Antibody Fv variants against a Photobacterium aminopeptidase

The target was an aminopeptidase from Photobacterium: MTAASETHFGVRELDNEQGCLHLQTPDFDYDSFADVAQALVTVLGASVVEKEANADLHIWLIDFEGCRMMLKGEHYSAAMWLELLSRDDSDTLAFLASWLNKLTQ

The starting Fv, numbered sequentially along each chain, was: VH: QVQLVQSGAEVKKPGASVKVSCKGSGYFSLSDYFHWVRQAPGQRLEWIGEIYLALLQIKYNQKFKGRVTLTVDISASTAYMELSSLRSEDTAVYYCARSTPRVGLDIWGQGTLVTVSS VL: DVVMTQSPLSLPVTPGEPASISCRSSQSLLDQFGNNYLNWYLQKPGQSPQLLIYGASNRASGVPDRFSGSGSGTDFTLKISRVEAEDVGVYYCMQYFQVPYTFGQGTKVEIK

Computed backbone of the complex, before any changes:
Amino acid sequence: MTAASETHFGVRELDNEQGCLHLQTPDFDYDSFADVAQALVTVLGASVVEKEANADLHIWLIDFEGCRMMLKGEHYSAAMWLELLSRDDSDTLAFLASWLNKLTQ
Amino acid sequence: QVQLVQSGAEVKKPGASVKVSCKGSGYFSLSDYFHWVRQAPGQRLEWIGEIYLALLQIKYNQKFKGRVTLTVDISASTAYMELSSLRSEDTAVYYCARSTPRVGLDIWGQGTLVTVSS
Amino acid sequence: DVVMTQSPLSLPVTPGEPASISCRSSQSLLDQFGNNYLNWYLQKPGQSPQLLIYGASNRASGVPDRFSGSGSGTDFTLKISRVEAEDVGVYYCMQYFQVPYTFGQGTKVEIK
Repeated sequence: MTAASETHFGVRELDNEQGCLHLQTPDFDYDSFADVAQALVTVLGASVVEKEANADLHIWLIDFEGCRMMLKGEHYSAAMWLELLSRDDSDTLAFLASWLNKLTQ
Repeated sequence: QVQLVQSGAEVKKPGASVKVSCKGSGYFSLSDYFHWVRQAPGQRLEWIGEIYLALLQIKYNQKFKGRVTLTVDISASTAYMELSSLRSEDTAVYYCARSTPRVGLDIWGQGTLVTVSS
Repeated sequence: DVVMTQSPLSLPVTPGEPASISCRSSQSLLDQFGNNYLNWYLQKPGQSPQLLIYGASNRASGVPDRFSGSGSGTDFTLKISRVEAEDVGVYYCMQYFQVPYTFGQGTKVEIK
């Protein structure tokens, strides 16, 4: 584990109905989201395709093994989740939940 | 598609060390794991350990703790396993294998016979 | 360690007939997200293991559809619908639910 491994990630909830994987993360605010999000992307061996933000949310488009999804953060509640672009990829979120659990054990 | 080519057979005396290499024919993905597995004559396959490339995180089978070291040279697309303090019961074919997080040990090297005899 | 137990250990077959191999784990390989951490491998004589089935039931790329996997939790089955001469070798189940990953004893499939 790197020094960023002091940043602990986990699974808070897999919501198959909405296609969202809610994450346990360190606290963050609007400005520190990027550091926490980049640490997660590194842990997953994923890549960042695009970064956007609005007044309510940070939204990063990421690529995991050819599957694109959104990494979203709401700074008010310090909530972070992965969200499917397509319901055809629903198995990928369940897999990521499983795998993230294994990585942090 | 990655192919894994291992270094050649080795004959060692008890107490020595061996280092086996495993070269990939293409780029490693950061989400890949590399594993080492051995098979003694007539025995089942036995997992030795893994390295997760994105974090360089290593896990070992406790049976080998203290005697095995896994390393990777990402720029050379080569993984290594070093086993020290060899014993005759370490005589086996040693395989490297790749996994993605989802699929599990889907690409295997050709194997390297390590013979430990006095 | 998770103990993997295969049955039978030796399976003589007649080409064209079905074959079935059982694998039982000493603890559940099913996680809370619905994934089973069980793979099947074939090691043909003189070769490296090759992946047949991953996640209990998914055929690996290039594997003929006569191979199928089923089961969940602690009990898993590999079936070959019509055995061919090229299917001889030793079949292994493997769990990758927890470290150390462990293999079954192997089932030797050979032509009678």

All structures and effects on binding described here were predicted by a model, and none was measured in the laboratory.

The first step, heavy-chain Y33K/R102Y, replaced a tyrosine that hydrogen-bonded to and packed against target Trp99, and an arginine resting on target Phe95. The variant was far inferior by the score. It could not be placed reliably on the target, and neither mutation could be singled out.

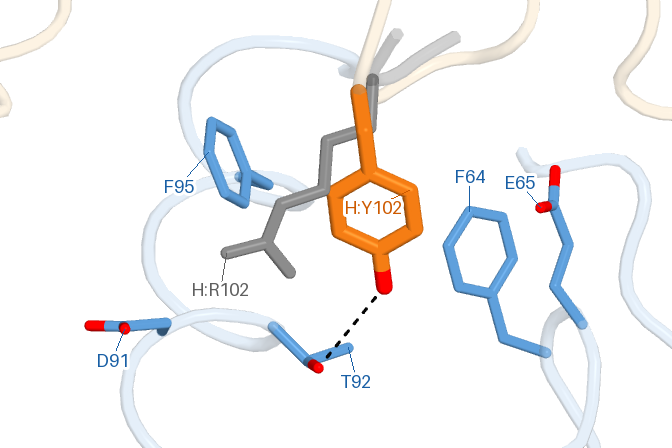
Heavy-chain R102Y is shown near target Phe64, Glu65 and Phe95, with the old side chain gray, the new one orange and the target blue. Each close-up shows one of several predicted models, with close polar atoms joined by dashes; some don't hold up in repeat predictions, and the text doesn't count them.

Light-chain Q32E charged a glutamine that grazed target Asn101. This was inferior to the starting design, still the current lead. Glu32 remained peripheral, but light-chain Asn35 lost its hydrogen bond to target Ser98 and heavy-chain Leu55 left target Val43, perhaps outweighing new heavy-chain bonds to target Glu65.

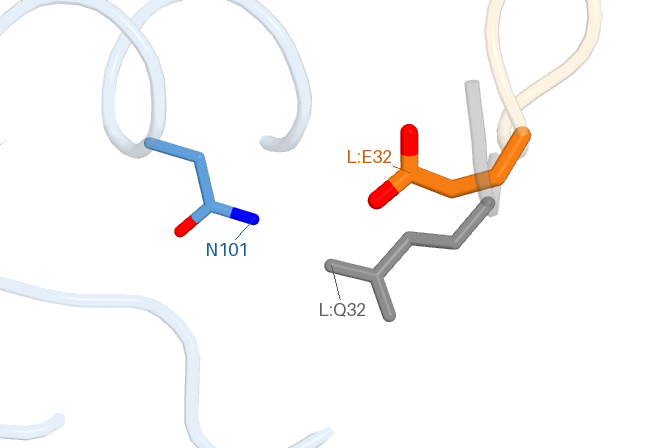
Light-chain Q32E is shown beside target Asn101.

Light-chain F33T/N35Y altered CDR-L1, where Phe33 covered target Val11, Leu14, Ala97 and Ser98, and Asn35 hydrogen-bonded to Ser98 and the Ala94 backbone. By the score, the pair was inferior. Thr33 reached only target Leu14 and Ala94, while Tyr35 met Phe95. Poorer coverage of the hydrophobic patch may have contributed.

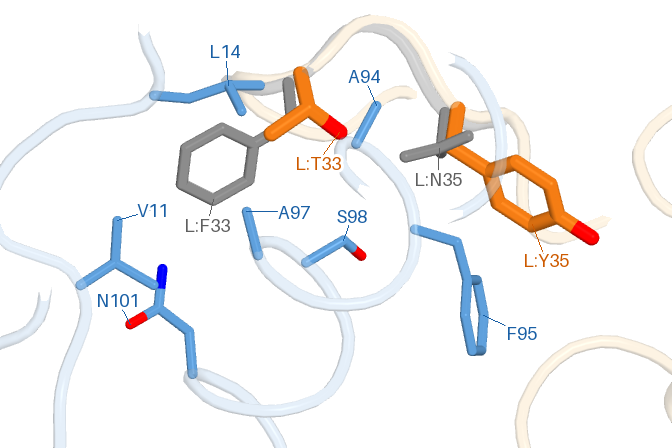
Light-chain F33T/N35Y is shown with target Val11, Leu14, Ala94, Phe95 and Ser98.

The next step combined heavy-chain Y52F with light-chain Y101L. Tyr52 had hydrogen-bonded to the backbone of target Val43 and Gly45 and lain against Trp99 and Leu103; Tyr101 had only brushed target Lys102. The result was far inferior. With no dependable pose, the cost could not be assigned to either change.

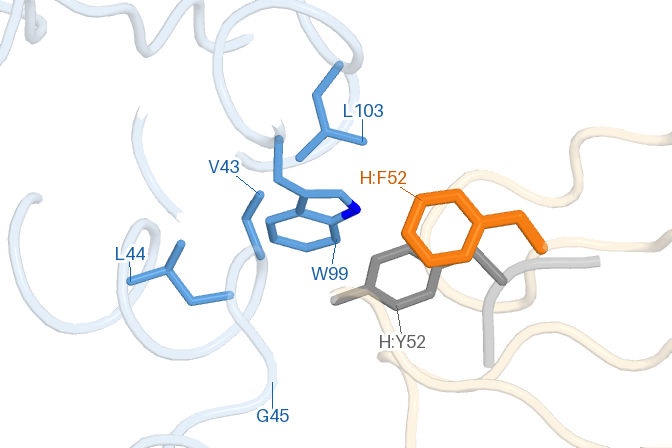
Heavy-chain Y52F is shown among target Val43, Gly45, Trp99 and Leu103.

Heavy-chain L55R replaced a CDR-H2 leucine packed against target Val43. On its own it proved far inferior, and the model found no convincing placement. A long, charged side chain probably suited this nonpolar contact poorly.

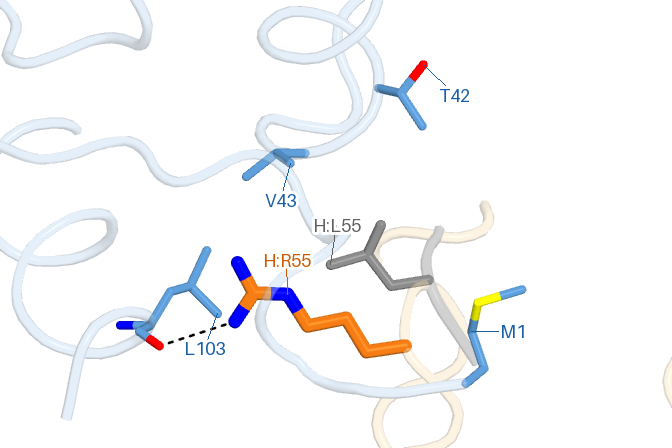
Heavy-chain L55R is shown near target Thr42, Val43 and Leu103.

Light-chain F97L changed a CDR-L3 residue in marginal contact with target Lys102. It scored about level with the current lead and was not kept. Leucine was just as marginal, suggesting that the ring contributed little.

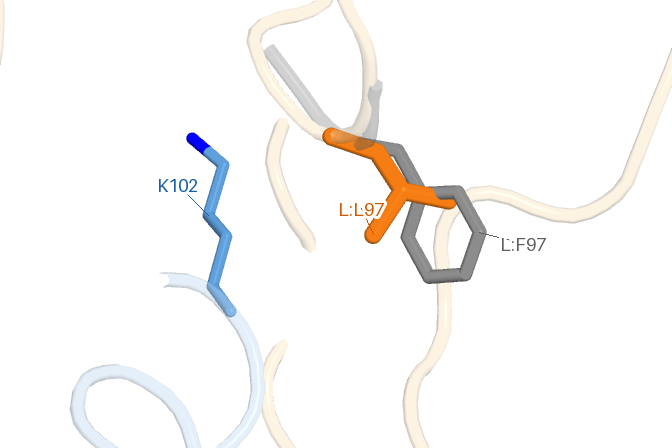
Light-chain F97L is shown beside target Lys102.

In light-chain D31S/Q32H, the aspartate had hydrogen-bonded to target Ser98 and the glutamine had skimmed Asn101. This step was inferior by the score. Ser31 kept the bond, and His32 made no stable contact. The cost may have been indirect, since light-chain Asn35 lost its bond to target Ala94 and heavy-chain Tyr33 its packing against target Trp99.

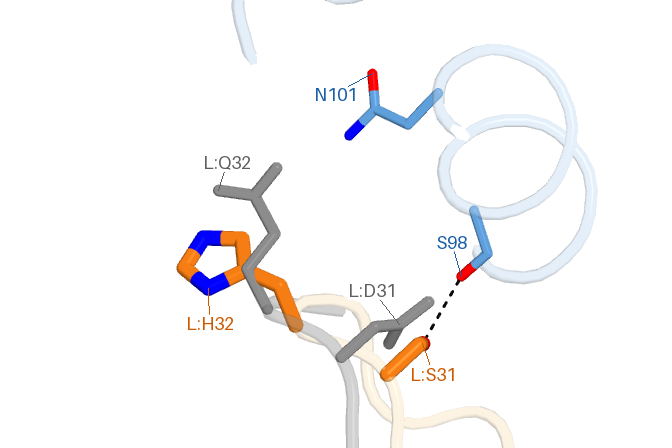
Light-chain D31S/Q32H is shown with target Ser98 and Asn101.

Heavy-chain S31F/L55V enlarged a serine lying against target Gly45 and shortened the leucine on target Val43. The variant came out inferior and had no trustworthy pose. Crowding at position 31 and lost reach at position 55 were both plausible causes.

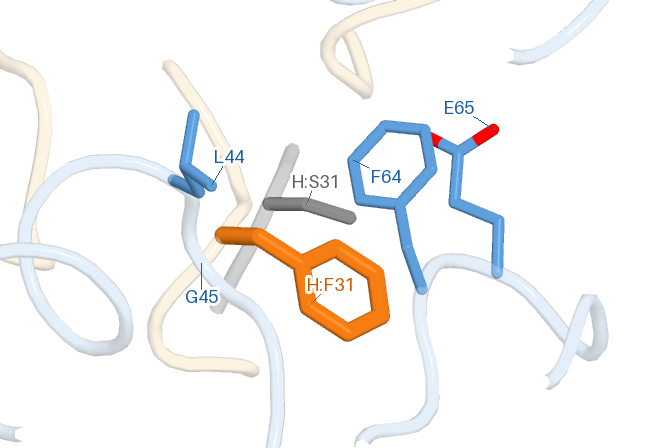
Heavy-chain S31F is shown near target Leu44, Gly45, Phe64 and Glu65.

Heavy-chain S29D, at a serine without lasting target contact, came with light-chain Y101V, at the tyrosine bordering target Lys102. The combination was far inferior, and its placement was uncertain. Both steps that shrank light-chain Tyr101 had fared badly, hinting at a role in supporting the loops, though neither isolated it.

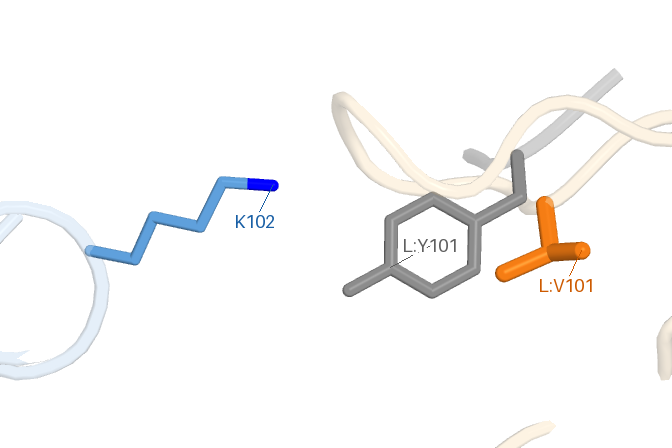
Light-chain Y101V is shown beside target Lys102.

Heavy-chain Y52Q with light-chain Q32H removed the ring spanning target Val43, Gly45, Trp99 and Leu103, and the glutamine near Asn101. The score rated it inferior. Gln52 scarcely reached Val43, His32 held no contact, and heavy-chain Tyr33 lost its bond to Trp99. Lost aromatic packing may have outweighed new heavy-chain contacts with target Thr42 and Glu65.

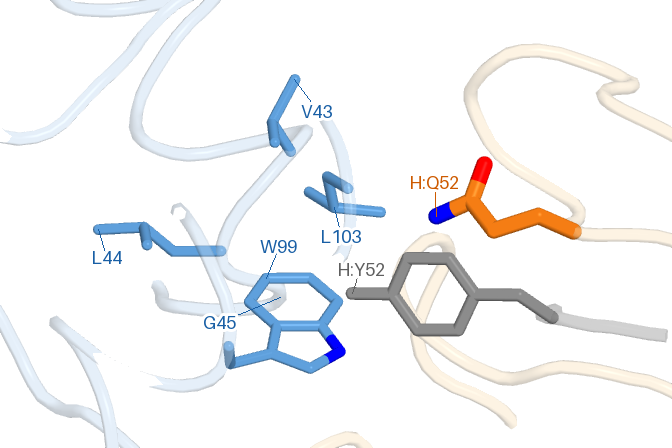
Heavy-chain Y52Q is shown among target Val43, Gly45, Trp99 and Leu103.

Light-chain Y96D replaced a CDR-L3 tyrosine whose backbone hydrogen-bonded to target Lys102. It was superior by the score and became the current lead. The backbone bond persisted, and light-chain Tyr101 now packed against Lys102. A negative charge beside that lysine was the likely advantage.

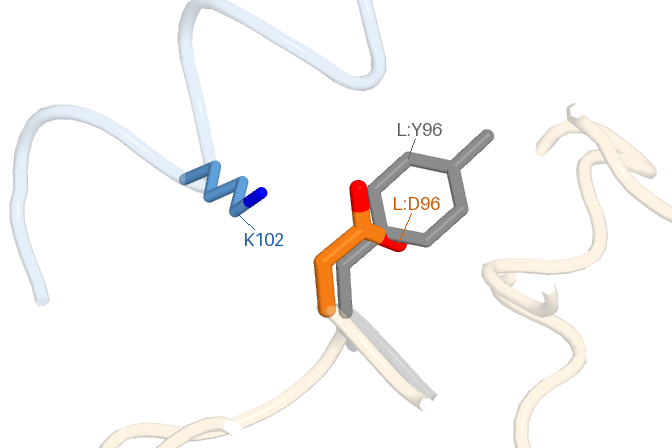
Light-chain Y96D is shown beside target Lys102.

On that background, light-chain N35V/F97K changed the asparagine bonded to target Ala94 and Ser98, and the phenylalanine lightly touching Lys102 and Gln105. The pair was superior, and both mutations were carried forward. Val35 packed against target Phe95 and Ser98, Lys97 stayed peripheral, and heavy-chain Thr100 and Arg102 gained hydrogen bonds to target Glu65. A compact nonpolar group may have suited this helix face, but valine's share was not isolated.

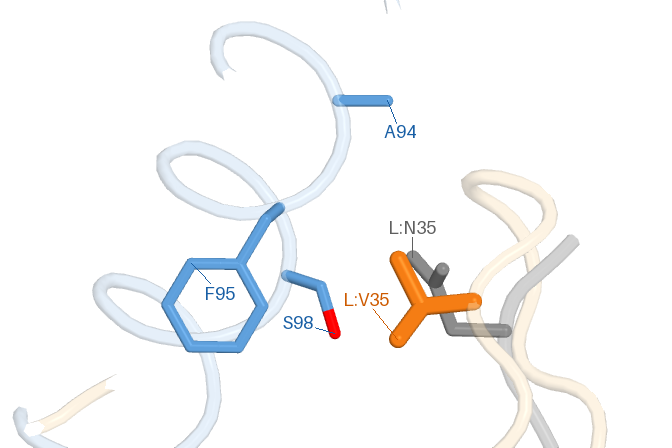
Light-chain N35V is shown with target Ala94, Phe95 and Ser98.

Light-chain F33Y added a hydroxyl to the ring covering target Val11, Leu14, Ala97, Ser98 and Asn101. The score was essentially unchanged, so phenylalanine stayed. Tyrosine touched the same residues, suggesting that the ring did the work.

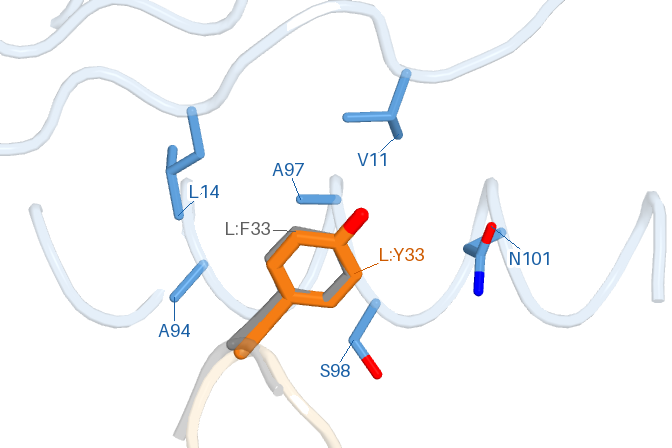
Light-chain F33Y is shown against target Val11, Leu14, Ala97, Ser98 and Asn101.

Heavy-chain Y33K was then paired with light-chain D31Y, replacing hydrogen-bond partners of target Trp99 and Ser98, respectively. The variant was on a par with the current lead and was not adopted. Lys33 hardly met Trp99, whereas Tyr31 lay along target Ser98, Asn101, Lys102 and Gln105 and bonded to Gln105, so a gain may have offset a loss. Lysine's tolerance here cast suspicion on R102Y in the first step, although the backgrounds differed.

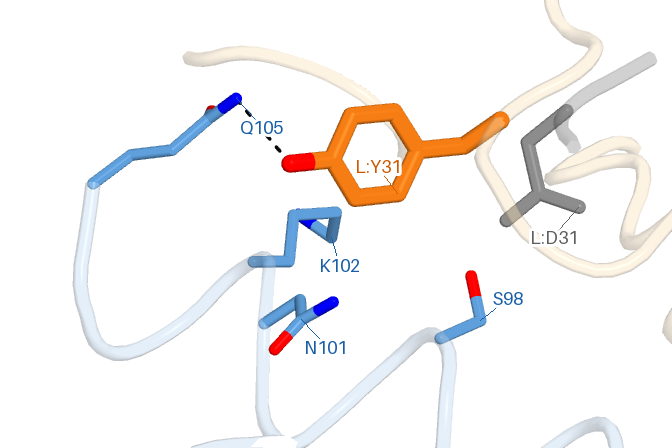
Light-chain D31Y is shown with target Ser98, Asn101, Lys102 and Gln105.

Heavy-chain Y33T/Y52F changed both tyrosines on target Trp99, removing the hydroxyl through which Tyr52 could bond to the Val43 and Gly45 backbone. Superior by the score, it became the current lead. Thr33 only grazed Trp99, while Phe52 packed against Val43, Trp99 and Leu103. Heavy-chain Leu30, Ala54 and Lys59 gained contacts with target Thr42, Val43 and the Lys102 backbone, respectively, as some contacts with Gly45, Phe64 and Glu65 lapsed. Together the mutations may have let CDR-H2 settle onto the hydrophobic surface. This also pointed toward light-chain Y101L as the liability in the earlier Y52F pairing.

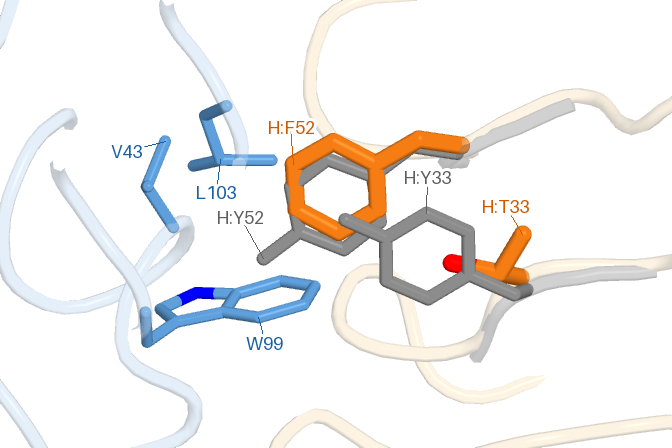
Heavy-chain Y33T/Y52F is shown with target Val43, Trp99 and Leu103, the old binder superimposed on the new pose.

Heavy-chain S31A/L55F changed a serine now at the fringe of target Thr42 and Gly45, and the leucine on Val43. It was inferior to the current lead. Ala31 made only glancing contacts, and Phe55 kept Val43 while reaching target Ala4 and Ser5. Light-chain Tyr37 lost a hydrogen bond to target Ser98, but the contacts gave no clear explanation.

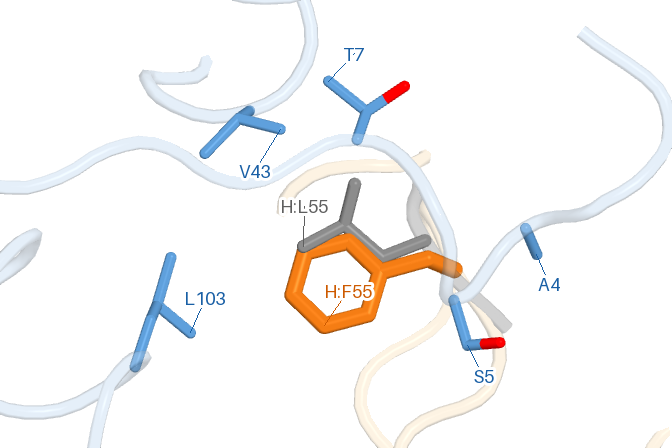
Heavy-chain L55F is shown near target Ala4, Ser5 and Val43.

The best design carried heavy-chain Y33T/Y52F and light-chain N35V/Y96D/F97K. It was far superior to the start by the score, with a confidently predicted interface.

Its sequence was: VH: QVQLVQSGAEVKKPGASVKVSCKGSGYFSLSDTFHWVRQAPGQRLEWIGEIFLALLQIKYNQKFKGRVTLTVDISASTAYMELSSLRSEDTAVYYCARSTPRVGLDIWGQGTLVTVSS VL: DVVMTQSPLSLPVTPGEPASISCRSSQSLLDQFGVNYLNWYLQKPGQSPQLLIYGASNRASGVPDRFSGSGSGTDFTLKISRVEAEDVGVYYCMQDKQVPYTFGQGTKVEIK

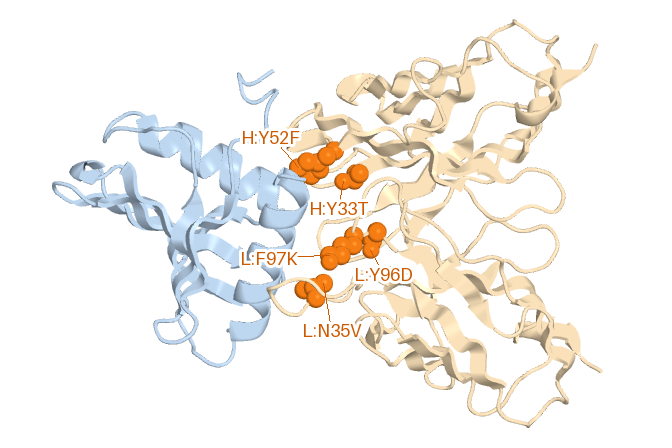
The whole final complex is shown with the target pale blue, the binder pale orange and side chains that differ from the start as orange spheres.

Overall, the predictions favored nonpolar coverage of two target patches. Val43, Trp99 and Leu103 took an aromatic ring at heavy-chain 52, best as phenylalanine paired with Thr33, with Ala54 and Leu55 alongside. Target Val11, Leu14 and Ala97 took phenylalanine or tyrosine at light-chain 33. Heavy-chain Pro101, never varied, covered target Phe95 and Trp99, while target Ser98 received packing from light-chain Val35 and hydrogen bonds from Asp31 and Tyr37. Complementary charges completed the modelled interface, with salt bridges from light-chain Asp96 to target Lys102 and from heavy-chain Arg102 to target Glu65.

The predictions disfavored arginine at heavy-chain 55 and glutamate at light-chain 32. On the weaker evidence of paired mutations, they also argued against shrinking light-chain Phe33 or Tyr101, removing the ring at heavy-chain 52, and exchanging heavy-chain Arg102 for tyrosine or Leu55 for valine or phenylalanine.